# Mutational analysis of a nanobody designed against a Streptomyces polyprenyl diphosphate synthase

Target, polyprenyl diphosphate synthase from Streptomyces: MPRSDGHREGSTAVREVFRGALELGLPYLTLYSFSTENWKRSTDEVSELFALCREELRTHRFAQYGVRARWAGSPEGLPEDLVDELLRVQHETRHQTRLTLTLCLNYGGRAELTRAARALAHRAATGQIDPARIHEADLAAQLSLPDLPDVDLLWRTGGEHRVSNFLPWHAAYAELHFTDALWPDTDRRDLWQAVTAYTRRQRRYGSAPRVPEQPRSSAPAPV

Starting nanobody, numbered sequentially along the chain: QVQLQESGGGLVQAGGSLRLSCAASGNISNISFMGWYRQAPGKEREFVAGIGRSGPYYADSVKGRFTISRDNAKNTVYLQMNSLKPEDTAVYYCAAEDRYNNAEYWGQGTQVTVSS

All structures and binding effects described here are model predictions, and experiments might show otherwise.

## 1. Phe33Met + Ser54Glu + Tyr57Arg + Asp98Tyr

The starting nanobody is the first reference. Its Phe33, in CDR1, lies against the target's Asp84, Leu87, Arg88 and His91. In CDR2, Ser54 contacts Glu80 and Asp81, Tyr57 contacts Glu85 and Arg88, and both hydrogen-bond to Asp84. Asp98, in CDR3, only grazes Leu87.

The mutant's predicted grip on the target is far looser, and it is discarded. No reliable pose emerges. A glutamate at 54 would face acidic target residues and an arginine at 57 would approach Arg88, so repulsion is plausible, although no single mutation can be blamed.

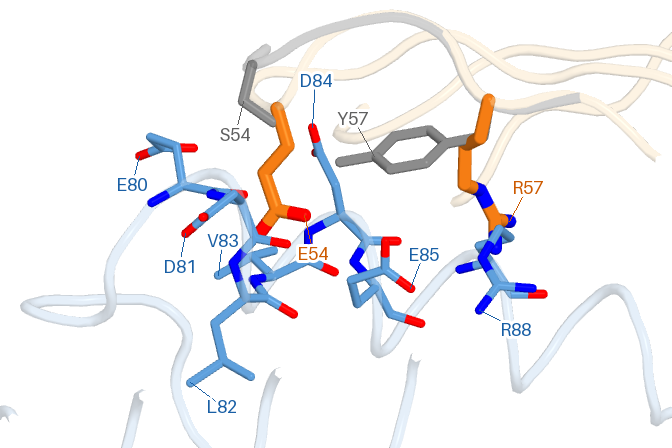
Ser54Glu and Tyr57Arg, laid onto the reference pose near the target's Glu80, Asp81, Asp84 and Arg88, with old side chains in gray, new ones in orange and target residues in blue. These views use one predicted model apiece and draw its polar contacts as dashes; the text follows the consensus of the predictions, so the two can differ.

## 2. Ser32Ala + Tyr57Phe + Arg99Tyr + Glu104Asp

The binder's Ser32 brushes the target's Leu87, and Tyr57 hydrogen-bonds to Asp84. In CDR3, Arg99 rests on Pro75 and forms a salt bridge with Glu80, while Glu104 pairs with Arg94.

Set against the reference, this mutant is predicted to be a weaker binder and is not kept. Its position on the target is uncertain. Tyrosine cannot reproduce the salt bridge of Arg99, which may matter, but the accompanying mutations obscure the cause.

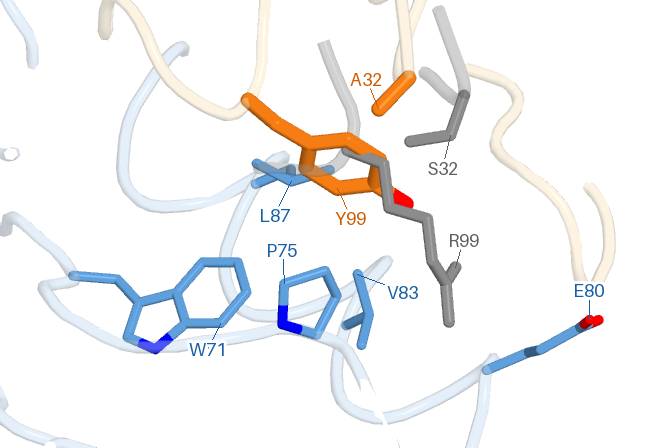
Arg99Tyr and Ser32Ala, shown with the target's Trp71, Pro75, Glu80 and Leu87.

## 3. Ser32Ala + Arg53Pro + Tyr57Trp + Asp98Ile

The binder's Ser32 and Asp98 make only marginal contact with the target's Leu87. Arg53, in CDR2, forms a salt bridge with Glu80 and a backbone hydrogen bond to Asp84, the residue that Tyr57 also engages.

With these mutations, the predicted affinity falls sharply, and the reference stands. No dependable pose is found. Proline has neither a positive charge nor a backbone NH, so it could abolish both polar contacts of Arg53, though the bulkier tryptophan or the other changes may contribute.

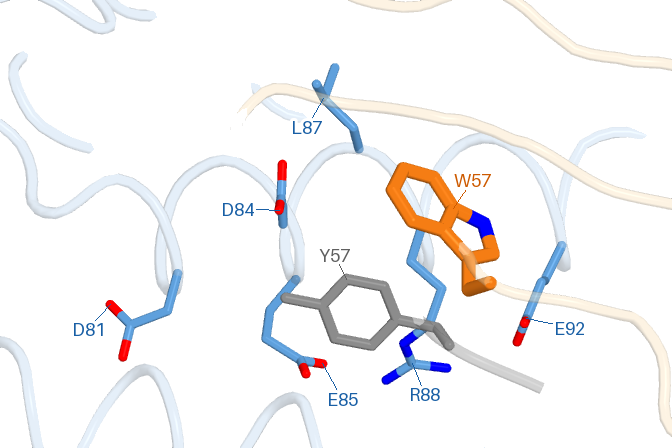
Tyr57Trp, shown with the target's Asp84, Glu85, Arg88 and Glu92.

## 4. Glu104Asp

The binder's Glu104, near the end of CDR3, forms a salt bridge with the target's Arg94. Aspartate offers the same charge on a shorter side chain.

When this mutation is tried alone, modelled binding rises, and the mutant becomes the reference. Asp104 keeps the salt bridge and now packs against His91 and Arg94, although the framework residue Tyr37 loses its hydrogen bonds to His91. The shorter side chain may let this edge of the binder sit more snugly on the target helix. The result also suggests that the losses in mutant 2 arise from its other mutations.

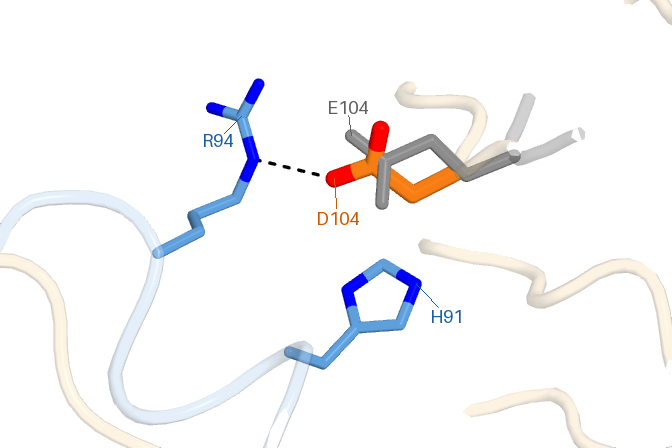
Glu104Asp, shown with the target's His91 and Arg94.

## 5. Arg53Tyr

The binder's Arg53 lies along the target's Glu80, pairing with its charge, while its backbone hydrogen-bonds to Asp84.

The predicted interface of Arg53Tyr is much worse than that of the reference, which is retained. The mutant cannot be placed with confidence. Because this mutation stands alone, it shows that position 53 matters, probably because a long, flexible cation complements this acidic stretch of helix in a way that a neutral ring cannot.

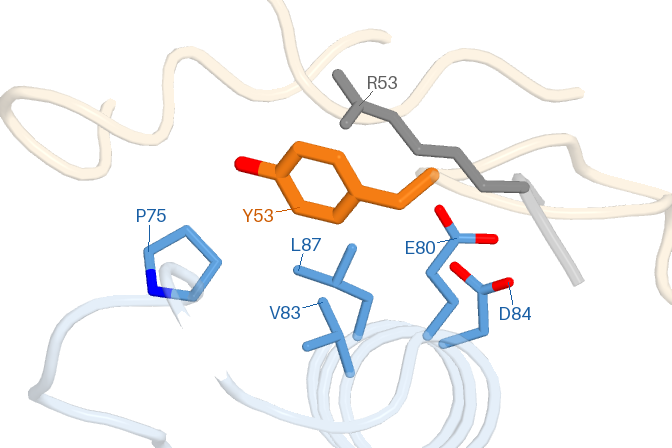
Arg53Tyr, shown with the target's Glu80, Val83 and Asp84.

## 6. Arg99Ala

In the reference, the binder's Arg99 packs against the target's Pro75 and Val83 and forms a salt bridge with Glu80.

The Arg99Ala mutant's computed hold on the target is much looser, and arginine stays. There is no trustworthy pose to inspect. Truncation removes both the charged group and the aliphatic stem, so the loss may reflect polar contacts, packing or both.

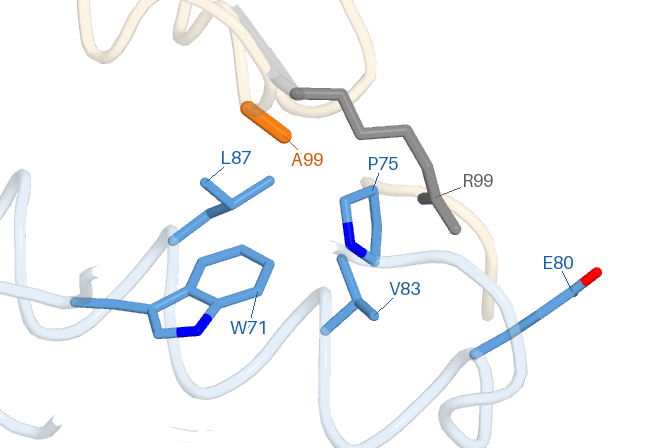
Arg99Ala, shown with the target's Pro75, Glu80 and Val83.

## 7. Ser32Leu + Ser54Thr + Tyr57Phe + Ala103Arg

The binder's Ser32 scarcely reaches the target's Leu87. Ser54 contacts Glu80 and Asp81, with a backbone hydrogen bond to Asp84. Tyr57 both packs on and hydrogen-bonds to Asp84, and Ala103, in CDR3, has no persistent target contact.

Compared with the reference, this mutant is predicted to bind more strongly, and all its mutations are carried forward. The pose shifts. Leu32 packs on Pro75, Thr54 adds a side-chain hydrogen bond to Asp84, and Phe57 gives up the tyrosine's hydrogen bond but lies against Asp84 and Arg88. Arg103 makes no lasting contact.

Elsewhere, the binder's Phe33 and Tyr37 gain contacts with His91, while Phe33 and Phe47 leave Arg88. In this new reference, Arg99 hydrogen-bonds to the backbone of the target's Trp71 and Gly73 instead of pairing with Glu80. Added nonpolar packing and fuller engagement of Asp84 may explain the gain, but no mutation can be credited individually.

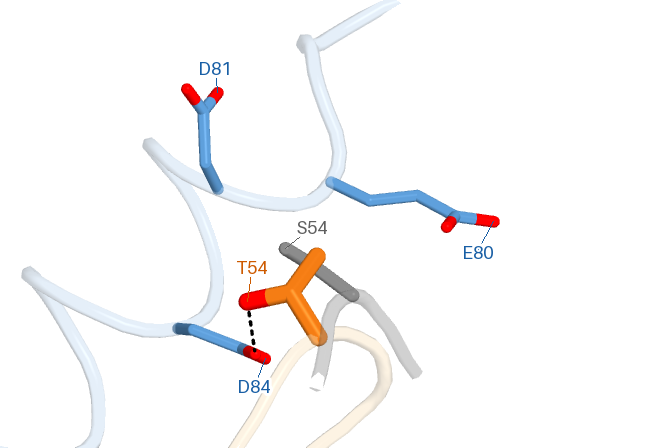
Ser54Thr, shown with the target's Glu80, Asp81 and Asp84.

## 8. Phe33Leu

The binder's Phe33 now rests on the target's Leu87 and His91, which lie a helical turn apart.

With Phe33Leu, the predicted affinity stays about where it was, and the reference keeps phenylalanine. Leu33 touches the same target residues. The position therefore appears to need hydrophobic bulk more than an aromatic ring.

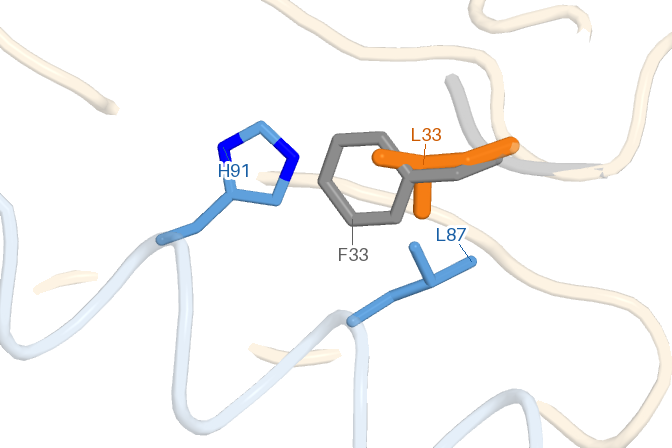
Phe33Leu, shown with the target's Leu87 and His91.

## 9. Arg53Lys + Phe57Gln + Arg99Trp + Asn102Glu

The binder's Arg53 pairs with the target's Glu80, and Phe57 covers Asp84 and Arg88. Arg99 hydrogen-bonds to the backbone of Trp71 and Gly73 and packs on Trp71, Pro75 and Leu87. Asn102, in CDR3, lightly touches Gln142 and Ser144.

Modelled binding drops steeply for this combination, which is set aside. No convincing pose results. Tryptophan is unlikely to reproduce the hydrogen bonding of Arg99, and both arginines altered here have already proved sensitive, but the individual effects cannot be separated.

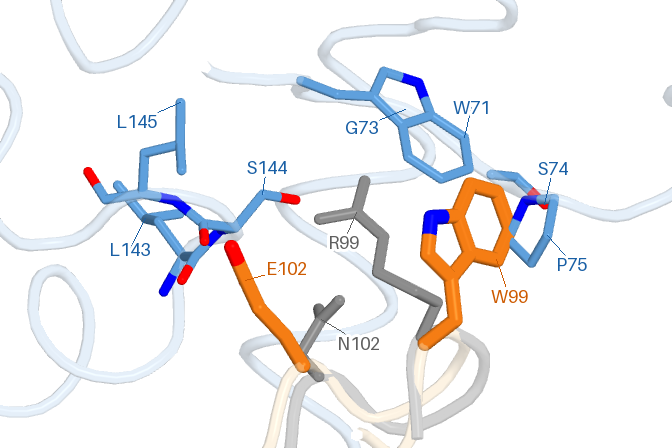
Arg99Trp and Asn102Glu, laid onto the reference pose near the target's Trp71, Gly73, Pro75 and Ser144.

## 10. Tyr100Arg

The binder's Tyr100, in CDR3, lies against Pro75 and Glu76 in a target loop.

The predicted interface of Tyr100Arg is about as good as that of the reference, so tyrosine is retained. Arg100 leaves the loop and only skims the target's Arg115. The binder's Phe33 regains Arg88 and Asp104 recovers a salt bridge with Arg94, while Glu97 loses a hydrogen bond to His91. Either the tyrosine contributes little or these rearrangements offset its loss.

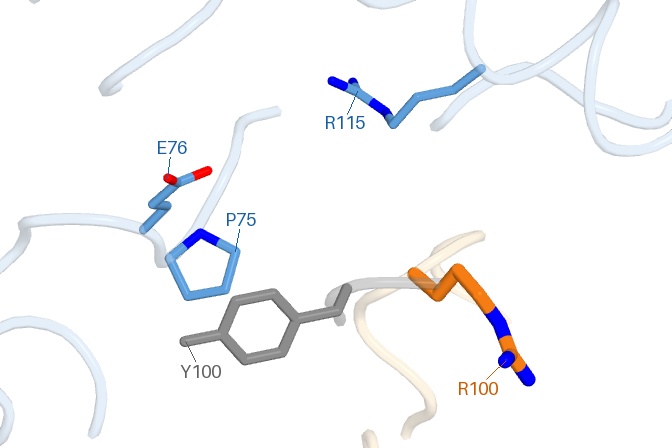
Tyr100Arg, shown with the target's Pro75, Glu76 and Arg115.

## 11. Phe33Ile + Arg53Lys + Phe57Asn + Asp104Glu

The binder's Phe33 contacts the target's Leu87 and His91, Arg53 engages Glu80 and Asp84, and Phe57 lies on Asp84 and Arg88. Asp104 is only at the fringe of Arg94 in the reference pose.

This mutant's grip is predicted to be far looser, and the reference is unchanged. Its pose is unresolved. Like mutant 9, it combines lysine at 53 with a polar amide at 57. Charge alone may be insufficient at 53, or the ring at 57 may be needed, but neither idea is tested in isolation.

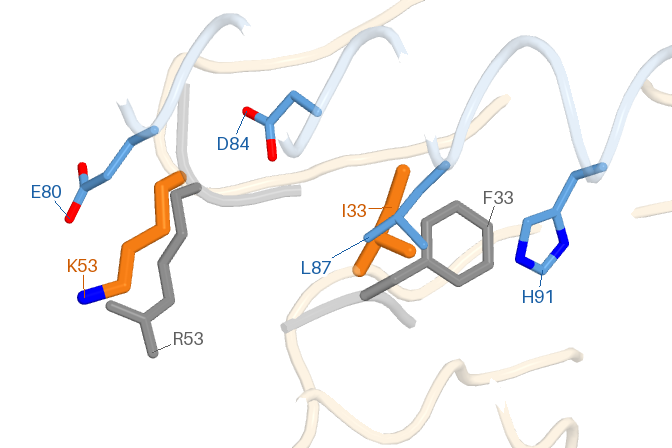
Arg53Lys and Phe33Ile, shown with the target's Glu80, Asp84, Leu87 and His91.

## 12. Phe33His

The binder's Phe33 spans the target's Leu87 and His91. Histidine retains a ring but is smaller and more polar.

Set against the reference, Phe33His is a weaker predicted binder and is not adopted. His33 still touches Leu87 but loses His91. Since leucine is tolerated here, the likely explanation is that a polar ring packs less well on this patch than a hydrocarbon side chain does.

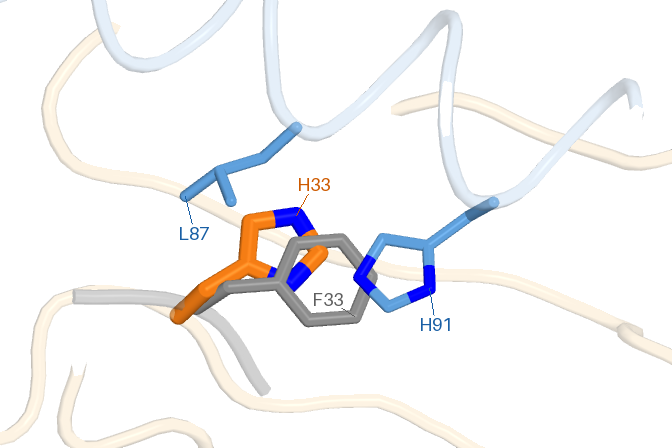
Phe33His, shown with the target's Leu87 and His91.

## 13. Gly52Val

The binder's Gly52, in CDR2, has no side chain and makes only glancing contact with the target's Asp84.

With Gly52Val, the computed affinity rises, and this mutant becomes the reference. Val52 packs on Asp84 and Leu87. Nearby, Arg53 gains a salt bridge with Asp84, Thr54 shifts its packing from Glu80 to Asp84, and Phe57 reaches His91. Valine probably fills a small gap beside Leu87, and it may also steady the loop around Asp84.

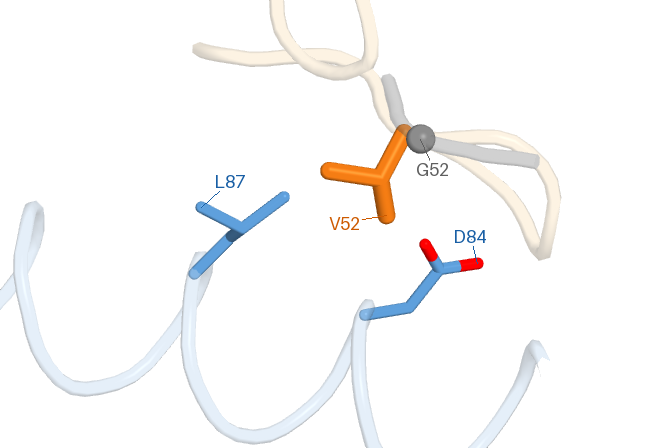
Gly52Val, shown with the target's Asp84 and Leu87.

## 14. Val52Glu

The binder's Val52 sits against the target's Asp84 and Leu87, between an acidic and a nonpolar side chain.

On trying Val52Glu, predicted binding drops heavily, so valine remains. The mutant has no well-defined pose. Glutamate probably suits neither neighbour, since it would repel Asp84 and bury a charge against Leu87.

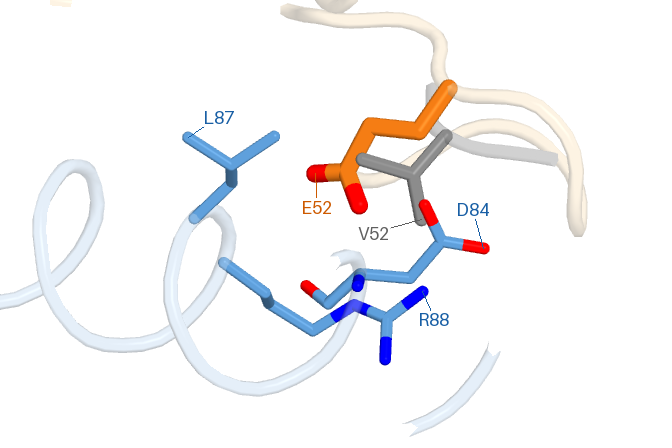
Val52Glu, shown with the target's Asp84, Leu87 and Arg88.

## 15. Val52His

Val52 packs on the target's Asp84 and Leu87, next to the backbone hydrogen bonds that the binder's Arg53 and Thr54 make with Asp84.

The modelled interface of Val52His is far worse than that of the reference, and the mutation is rejected. His52 contacts Val83, Asp84 and Leu87 and hydrogen-bonds to Asp84, and Leu32 and Phe33 gain packing on Leu87. However, Arg53 and Thr54 lose their backbone hydrogen bonds to Asp84, and Arg53 loses its salt bridge there. The larger ring seems to displace the loop, so that the new contacts come at the expense of more valuable ones.

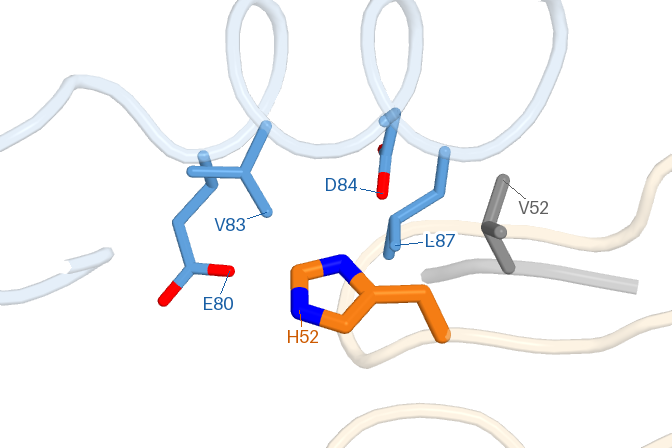
Val52His, shown with the target's Glu80, Val83, Asp84 and Leu87.

## Final design and requirements of the target

The best design is mutant 13, which carries Ser32Leu + Gly52Val + Ser54Thr + Tyr57Phe + Ala103Arg + Glu104Asp. It is predicted to bind far better than the starting nanobody, and its interface is modelled with confidence.

Final sequence: QVQLQESGGGLVQAGGSLRLSCAASGNISNILFMGWYRQAPGKEREFVAGIVRTGPFYADSVKGRFTISRDNAKNTVYLQMNSLKPEDTAVYYCAAEDRYNNRDYWGQGTQVTVSS

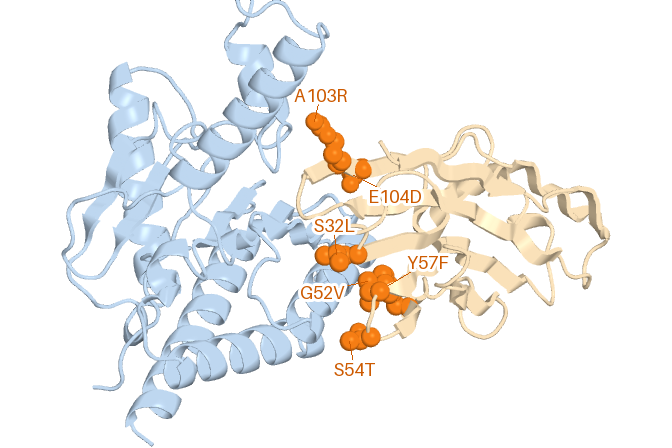
The final complex, with the target in pale blue, the binder in pale orange and side chains that differ from the start as orange spheres.

The predictions favor a binder that follows the target helix from Glu80 to Arg94 and holds its acidic end with CDR2. Arginine at 53 pairs with Glu80 and Asp84, threonine at 54 hydrogen-bonds to Asp84, and a compact hydrophobic residue at 52 packs on Leu87 without disturbing them. In CDR3, arginine at 99 is favored, combining packing with hydrogen bonds to the backbone of Trp71 and Gly73.

Farther along the helix, the models prefer phenylalanine or leucine at binder position 33, against His91, and aspartate over glutamate at 104. The unchanged Tyr37, Phe47 and Glu97 also surround His91. Leu32, Thr54 and Phe57 are supported only as a group, together with Arg103, while position 100 accepts either tyrosine or arginine.

The predictions argue against replacing Arg53 or Arg99, placing an acidic or bulky polar residue at 52, introducing a polar ring at 33, or gaining contacts at the cost of the backbone hydrogen bonds to the target's Asp84.